# Mutational analysis of a minibinder against a cyanobacterial CHP1784-containing protein

The binder covered an exposed β-strand of its target, a CHP1784-containing protein from Cyanophyceae, together with the adjacent loops and helical surface. All structures and binding outcomes reported here are in silico predictions, not measurements.

Target sequence, possibly a single domain: MKTDTIFYRLFQSFPSIFFELIQFPATEANSYCFDSVEIKQLSFRIDGVFLPKNNNLNTPIYFCKVQFQKDDNFYGRFFAEIFLYLSKTNLTNDWRGVIIYPNRQVEGRQEGREEGRLDKALETVPRLLALGLTVEQVAEALELDIEQVRNIQKKEGF

Starting binder, 69 residues: LSSLFDEIIVIEFKRKSDGGPPELSVQVRRSDGTVSRASARLDADGNVVVEDMDADLADIIAAISAPYQ

Co-folded model of the target and the binder:
Amino acid sequence: MKTDTIFYRLFQSFPSIFFELIQFPATEANSYCFDSVEIKQLSFRIDGVFLPKNNNLNTPIYFCKVQFQKDDNFYGRFFAEIFLYLSKTNLTNDWRGVIIYPNRQVEGRQEGREEGRLDKALETVPRLLALGLTVEQVAEALELDIEQVRNIQKKEGF
Amino acid sequence: LSSLFDEIIVIEFKRKSDGGPPELSVQVRRSDGTVSRASARLDADGNVVVEDMDADLADIIAAISAPYQ
């Protein structure tokens, strides 16, 4: 907007005017640099959002994020994504942020097996069983034969 | 369940029914089955007041608080 540009130019050229407007000494401007910053978010991704089915305002919204390693800047980014989502949707529910750190998955990529979907599916079976999923649920989710899952269950002692 | 995950952290911002400042609560569940808890609120001056905190959550509370003072 042209109006925003006018205020940006005014405060950039004459920072003391801002401090006078908020009833502070104009000399406060000497301690500050003015900048106008645009933070564009073309898209943002959250691993998952669980919304209450009937717009029940007494039920919290869950935001979930799966992290494979600790990151010092994670919490700031996670909260920014949550507050951005809430501001766009006008939801007033309480909310919960759930951060999940899976066990380190020790699998090296083999060159020439980039589409090793079956191998990755079979390696995922013990993880899903440990979550408490049934053999049938695991087989359906991973598109495996139920006997393949049952054999892994026995071998791993689940 | 916990054997699949090293750590699950649940952070809740809960509005108080009396219109007071929101409460922060944190629960950390670890793979050995231990659960640690913390809670905090804002006082009238805007300071974070930790109301209850298991000692092992000090780093997480600091990290959660750092972007917002």

The binder's first strand paired with target Trp95 to Tyr101, while its helix lay against target Tyr75 and Phe79. Each candidate was built from and compared with the template, meaning the best design up to that point. All mutations were in the binder.

## 1. Positions 12 and 13

For Glu12 to Met with Phe13 to Tyr, the predicted outcome was a gain of affinity. In the first strand, Met12 still rested against target Arg96 but gave up glutamate's salt bridge. Tyr13 kept the backbone pairing and side-chain contact with target Trp95, and binder Arg15 added a hydrogen bond to the target's Asn93 backbone. These changes did not clearly explain the gain. The candidate became the template.

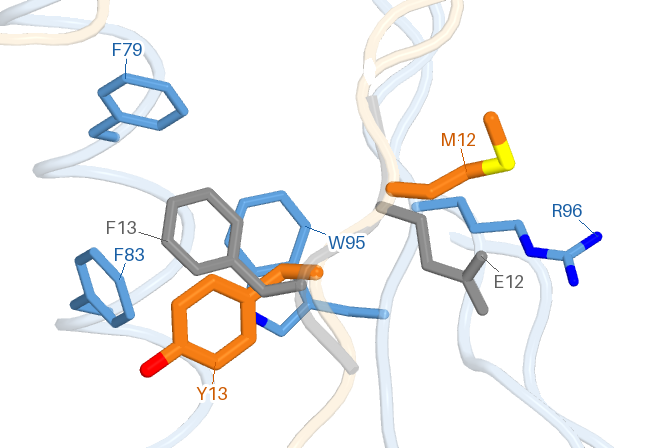
Glu12 to Met and Phe13 to Tyr near target Trp95 and Arg96, with old side chains in gray, new ones in orange and target residues in blue. In every panel, a dashed line is a polar contact in that particular model; only those that persist from model to model count as bonds in the text.

## 2. Positions 1 and 5

The variant combining Leu1 to Ile and Phe5 to Arg was predicted to be strongly detrimental. No reliable bound structure emerged. In the template's N-terminal loop, Leu1 had lacked a stable partner, whereas Phe5 had lain against target Ile100 and Pro102. Placing a charge on that nonpolar patch seemed the likelier cause.

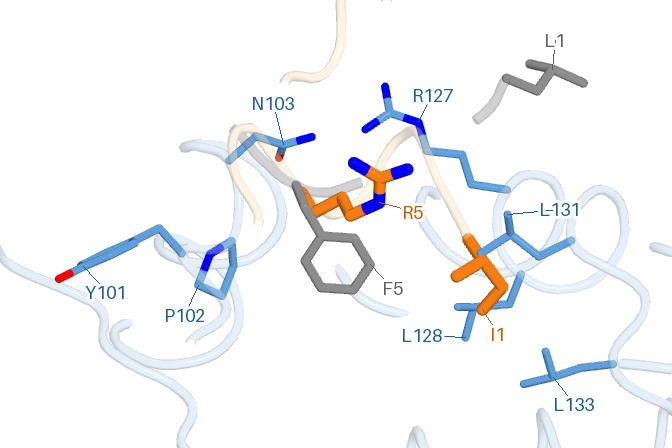
Leu1 to Ile and Phe5 to Arg, overlaid on the template's pose, near target Pro102, Arg127 and Leu131.

## 3. Positions 13 and 15

With Tyr13 to Phe and Arg15 to Lys, recognition of the target was expected to deteriorate sharply. The binder could not be placed with confidence. Tyr13 had adjoined target Trp95, and Arg15, just past the strand, had hydrogen-bonded to the backbone of target Thr92 and Asn93. Lysine offers fewer hydrogen-bond donors, but the former contacts did not explain so large a loss from such conservative mutations.

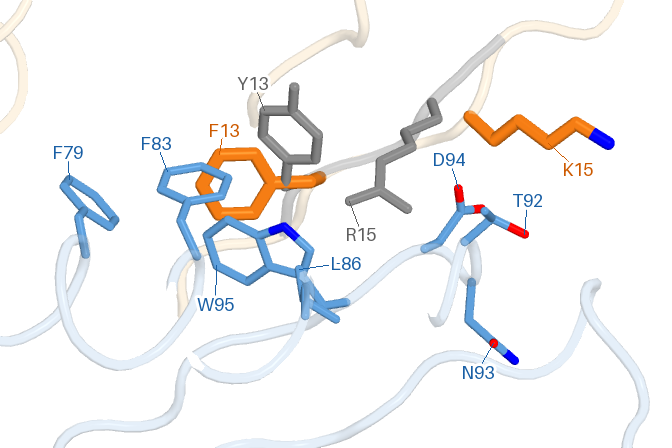
Tyr13 to Phe and Arg15 to Lys, overlaid on the template's pose, beside target Thr92, Asn93, Asp94 and Trp95.

## 4. Positions 12, 13 and 64

Met12 to Tyr, Tyr13 to Met and Ile64 to Ala together gave a predicted loss of affinity. Both strand positions kept their partners. In the helix, Ala64 still touched target Phe79 but no longer reached Tyr75. Binder Ala63 and Pro67 gained contacts, yet the reduced nonpolar bulk at 64, or the missing ring at 13, may have outweighed them.

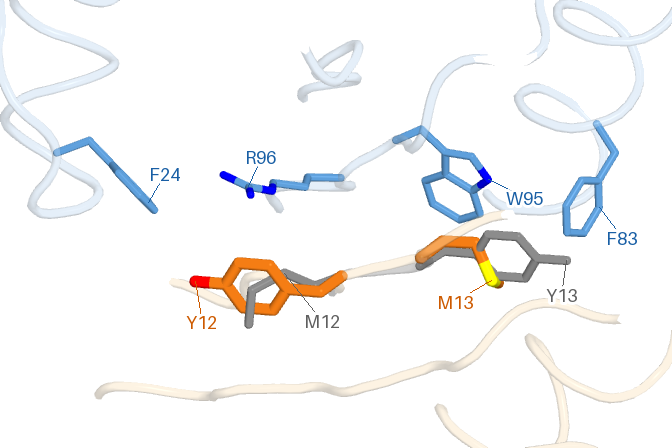
Met12 to Tyr and Tyr13 to Met near target Phe24, Trp95 and Arg96.

## 5. Positions 6 and 14

The computed verdict on Asp6 to Lys with Lys14 to Leu was strongly unfavorable. The binding mode became uncertain. At opposite ends of the strand, Asp6 had paired with target Tyr101 and touched Asn103, while Lys14 had lain against target Asp94. Reversing the first charge or removing the second could have been responsible.

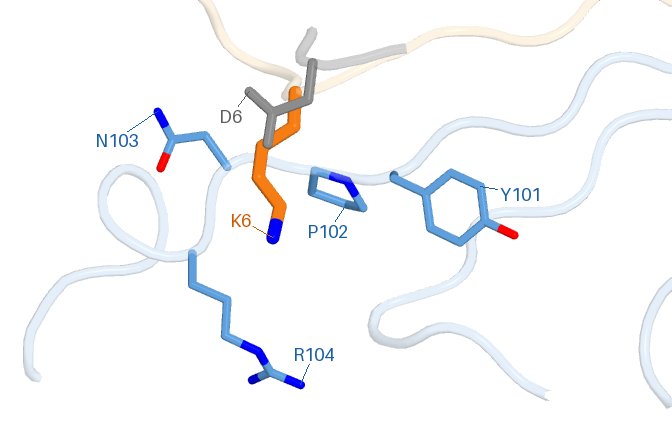
Asp6 to Lys beside target Tyr101, Asn103 and Arg104.

## 6. Positions 64 and 67

Once Ile64 to Phe and Pro67 to Ala were introduced, recognition was predicted to improve greatly. Ile64 had touched target Tyr75 and Phe79, whereas Phe64 met Phe79, Phe83 and Trp95. Ala67 settled against target Phe79 and Phe83, where proline had only grazed Gly76 and Phe79. The new ring plausibly filled out this aromatic cluster, and removing proline may have steadied the helix, although neither effect was isolated. Both mutations entered the template.

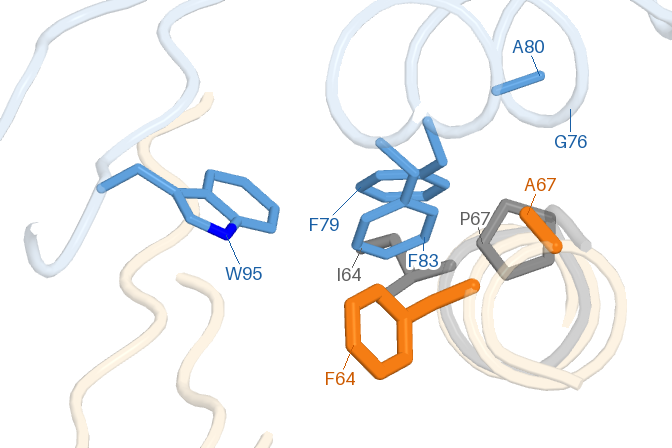
Ile64 to Phe and Pro67 to Ala, with the old binder overlaid on the new pose, against target Phe79, Phe83 and Trp95.

## 7. Positions 9 and 11

For Ile9 to Gln with Ile11 to Tyr, the prediction was a large loss of affinity. Both strand residues kept their backbone pairing. Gln9 traded isoleucine's nonpolar contacts with target Tyr75 and Ile99 for a hydrogen bond to Tyr75 and contact with Tyr101. Tyr11 gained target Tyr75 and Ile99 but lost Trp95. Polar groups probably suited this hydrophobic face poorly.

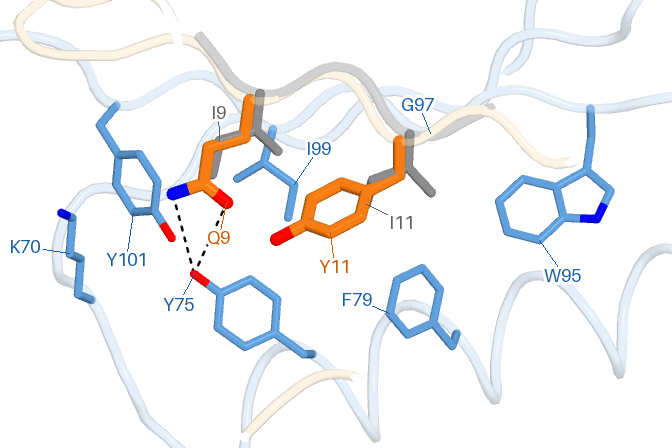
Ile9 to Gln and Ile11 to Tyr among target Tyr75, Phe79, Trp95 and Ile99.

## 8. Positions 11 and 29

The Ile11 to Ser and Arg29 to Thr variant was modelled as highly detrimental. It yielded no dependable complex. Ile11 had nestled among target Phe79, Trp95 and Gly97, a space that small, polar serine would probably leave unfilled. Arg29, on the second strand, had hydrogen-bonded to the target's Leu21 backbone and touched Gln23, so its replacement may also have mattered.

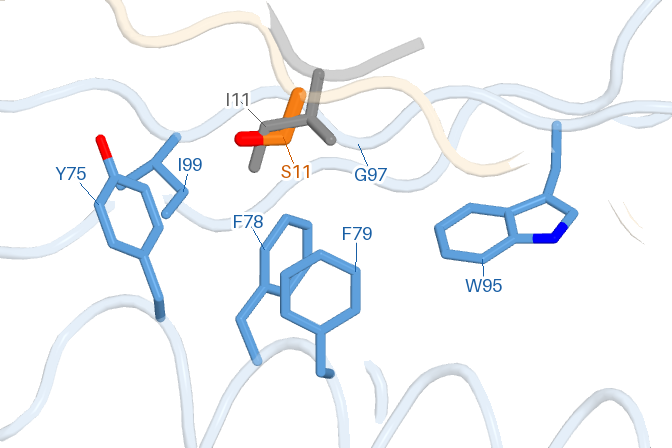
Ile11 to Ser near target Phe79, Trp95 and Gly97.

## 9. Positions 11 and 68

With Ile11 to Glu and Tyr68 to His, predicted recognition deteriorated severely. The binder's position was left unresolved. Glutamate would bring a charge into the hydrophobic site that Ile11 had occupied, a likely penalty. Histidine also replaced a larger helix residue that had rested on target Phe83.

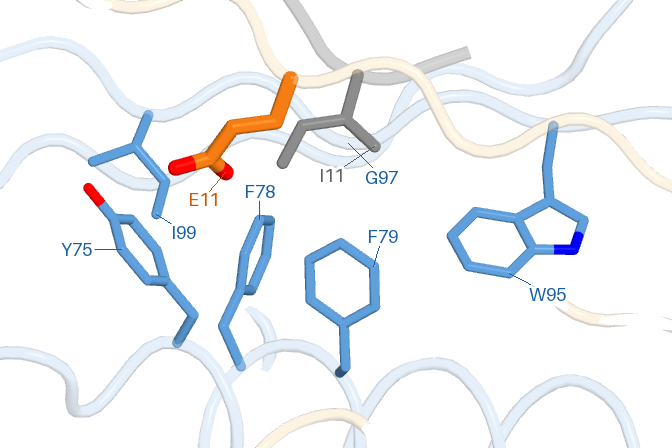
Ile11 to Glu near target Phe78, Phe79 and Trp95.

## 10. Positions 3, 11 and 12

Ser3 to Asp, Ile11 to Phe and Met12 to Trp produced a computed loss of affinity. Asp3 formed a salt bridge with target Arg127, where serine had only brushed Asn103. Trp12 retained methionine's partners, target Phe24 and Arg96. Phe11 still met target Phe79 and Trp95, but its side chain left Gly97, suggesting that a flat ring fitted less snugly than isoleucine.

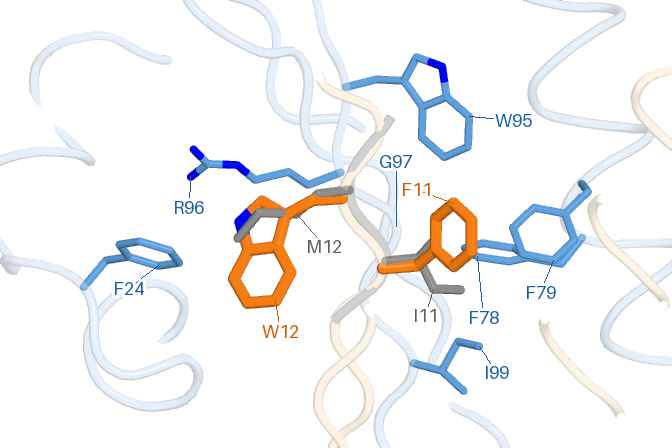
Ile11 to Phe and Met12 to Trp near target Phe24, Phe79, Trp95 and Arg96.

## 11. Positions 10 and 68

The variant carrying Val10 to Tyr and Tyr68 to Glu was predicted to be detrimental. Strand residue 10 left target Ile22 for Phe24, Arg96 and Val98, and hydrogen-bonded to Arg96. Meanwhile, binder Met12 lost target Phe24, and binder Phe64 lost target Trp95. The bulky tyrosine may have disturbed its surroundings, and Glu68 set a charge against target Phe83.

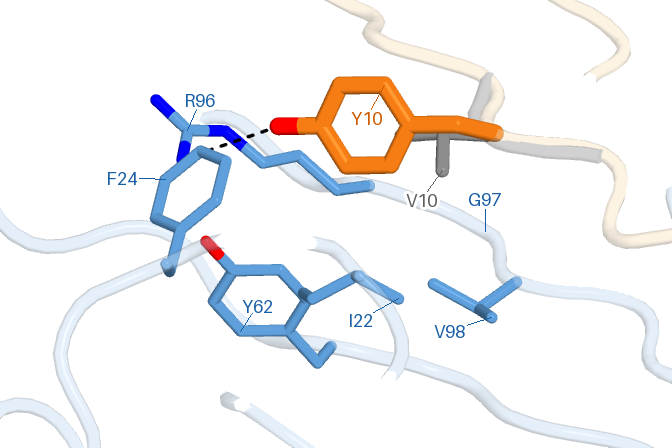
Val10 to Tyr among target Ile22, Phe24, Arg96 and Val98.

## 12. Positions 9 and 14

Following Ile9 to Leu and Lys14 to Glu, recognition was expected to continue essentially unaltered. Leu9 preserved the contacts with target Tyr75 and Ile99, consistent with a site that accepts similar aliphatic side chains. Residue 14 exchanged contact with target Asp94 for a salt bridge to Arg96, without evident net benefit. The template was retained.

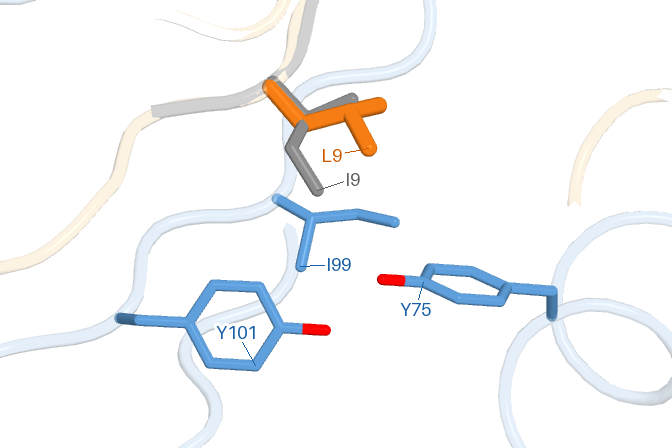
Ile9 to Leu beside target Tyr75, Ile99 and Tyr101.

## 13. Positions 4 and 13

For Leu4 to Asn with Tyr13 to Met, the predicted result was reduced affinity. In the N-terminal loop, Asn4 hydrogen-bonded to the backbone of target Ala130 and Leu131 but lost leucine's contacts with Val106 and Arg127. The polar bonds may not have repaid that lost burial. Met13 again kept target Trp95 as its partner, though without an aromatic ring.

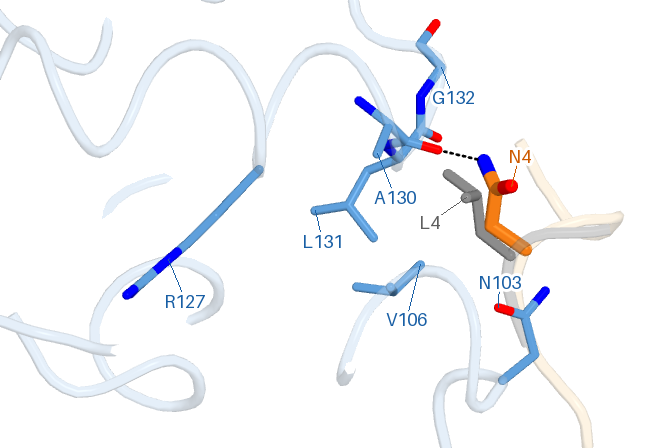
Leu4 to Asn near target Val106, Arg127, Ala130 and Leu131.

## 14. Positions 5 and 7

The computed verdict on Phe5 to Asn with Glu7 to Asp was unfavorable. Phe5 had covered target Phe7, Leu21, Ile100 and Pro102, whereas Asn5 touched only Asn103. Asp7 lost the salt bridge to target Lys70, presumably through its shorter reach. Binder Leu4 and Asp6 also lost backbone pairing, suggesting that this end of the strand had loosened.

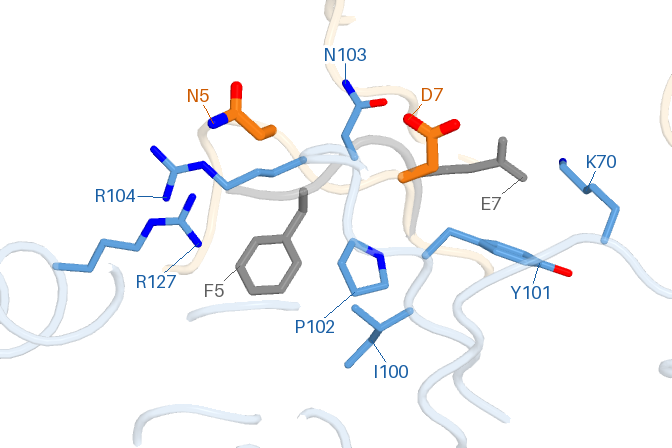
Phe5 to Asn and Glu7 to Asp near target Lys70, Ile100, Pro102 and Asn103.

## 15. Positions 4 and 64

With Leu4 to Ala and Phe64 to Tyr, recognition was predicted to deteriorate greatly. Ala4 touched target Ala130 and Leu131 but fell short of Val106 and Arg127. Tyr64 kept target Phe79 and Phe83 but lost Trp95, possibly because its hydroxyl was hard to accommodate in the aromatic cluster. Either mutation could have dominated.

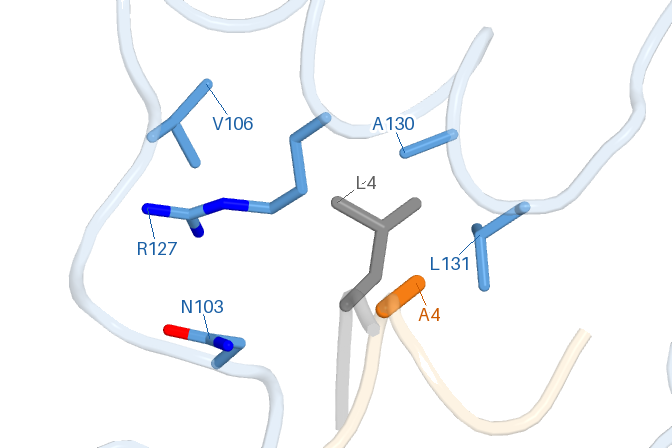
Leu4 to Ala near target Val106, Ala130 and Leu131.

## 16. Positions 14, 15 and 60

Lys14 to Glu, Arg15 to Ala and Ile60 to Leu led to a predicted loss of affinity. Glu14 remained against target Asp94, Ala15 kept its backbone hydrogen bond to that residue, and Leu60 in the helix still met target Tyr75 and Phe79. The unchanged contacts left the loss unexplained.

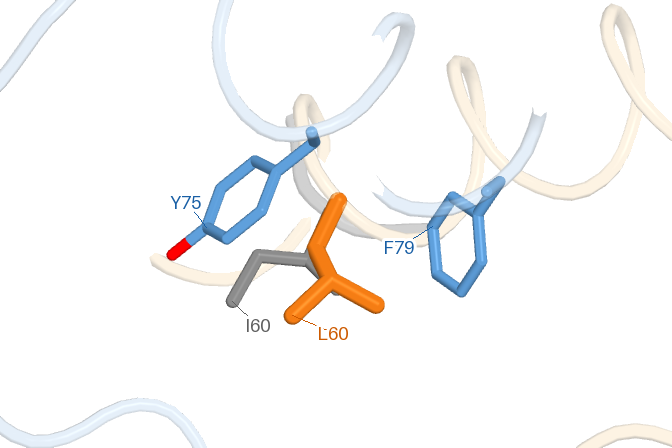
Ile60 to Leu against target Tyr75 and Phe79.

## 17. Positions 5 and 64

The Phe5 to Tyr and Phe64 to His variant was modelled as strongly detrimental. Tyr5 left target Phe7 and Leu21 and only skimmed the stretch from Ile100 to Asn103. His64 retained target Phe79 but lost Phe83 and Trp95. Both sites appeared to prefer a nonpolar ring, although their contributions were not separated.

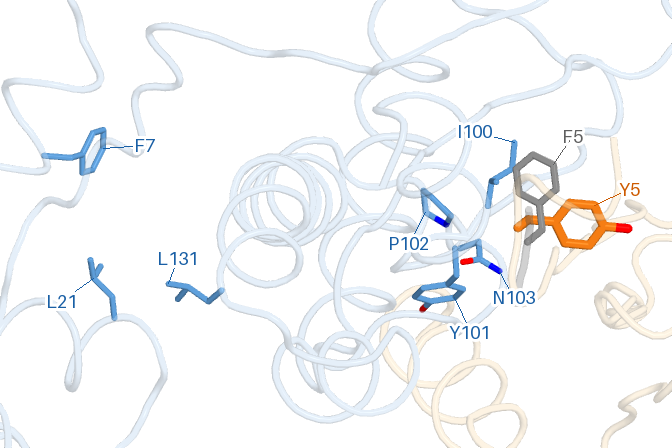
Phe5 to Tyr near target Phe7, Leu21, Ile100 and Pro102.

## 18. Positions 4 and 14

After Leu4 to Phe and Lys14 to Arg, predicted recognition remained about the same. Phe4 kept its backbone pairing with target Asn103 and its contact with Arg127, but lost Val106 and Leu131. Arg14 stayed against target Asp94. Preserving hydrophobic bulk at 4 and charge at 14 may have sufficed. Neither mutation was adopted.

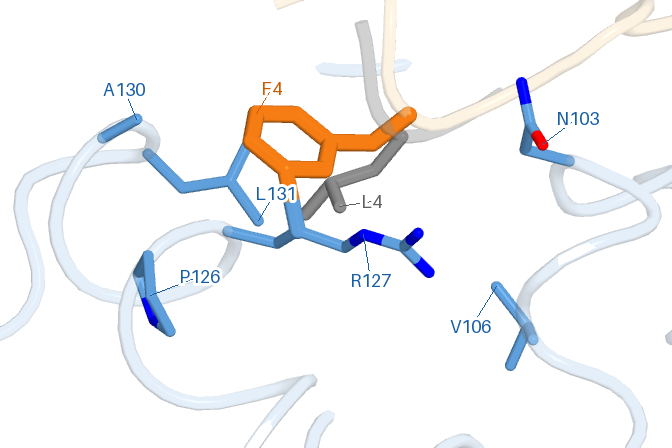
Leu4 to Phe near target Asn103, Val106, Arg127 and Leu131.

## 19. Positions 8, 10 and 51

For Ile8 to Leu, Val10 to Leu and Glu51 to Leu, the predicted outcome was a gain of affinity. In the first strand, Leu8 kept target Leu21 and Ile100 and added Ile22 and Val98, while residue 10 moved from target Ile22 to Phe24. Residue 51, on the fourth strand, had no stable target contact before or after. Fuller coverage of this hydrophobic patch plausibly helped, even though binder Phe5 lost target Phe7, Ile100 and Pro102. All three mutations were carried forward.

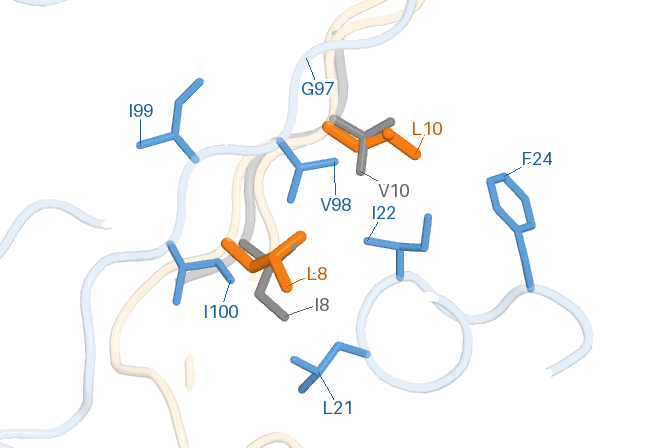
Ile8 to Leu and Val10 to Leu against target Leu21, Ile22, Phe24, Val98 and Ile100.

## The resulting design

Candidate 19 was the best overall, with a confidently modelled interface and far better predicted binding than the starting binder. It combined Leu8, Leu10, Met12, Tyr13, Leu51, Phe64 and Ala67.

Final sequence: LSSLFDELILIMYKRKSDGGPPELSVQVRRSDGTVSRASARLDADGNVVVLDMDADLADIIAAFSAAYQ

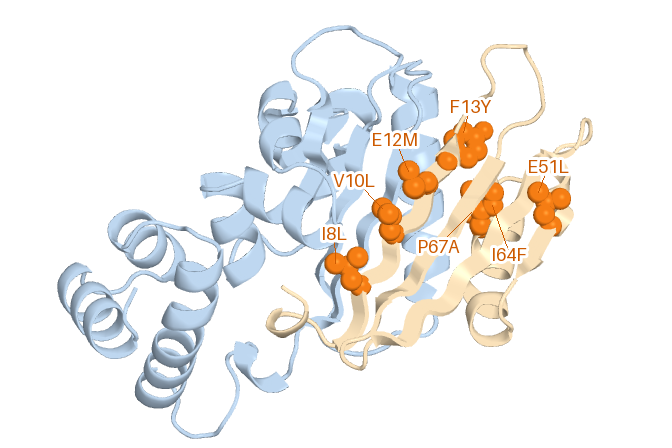
The final complex, with the target in pale blue, the binder in pale orange and side chains that differ from the start as orange spheres.

## What the predictions favored

The predictions favored a binder strand paired with target Trp95 to Tyr101 and flanked by hydrophobic contacts, though mutations were always tested in groups and single-position preferences remain inferences. On one face, binder Leu8 and Leu10 covered the patch around target Leu21, Ile22, Phe24 and Val98. On the other, isoleucine or leucine suited position 9, and isoleucine suited position 11. The binder helix complemented target Phe79, Phe83 and Trp95 with Phe64 and a small Ala67, supported by Ile60 and Tyr68.

Toward the edges, the better-predicted designs retained a large hydrophobic residue at binder position 4, Phe5, Asp6, Tyr13, Arg15 and a Glu7 long enough to reach target Lys70. Position 14 tolerated either charge. The predictions argued against polar or charged side chains at 4, 5, 9, 11 and 64, shrinking 4 or 64, and aromatic rings at 11. New salt bridges and hydrogen bonds did not rescue candidates that gave up nonpolar fit.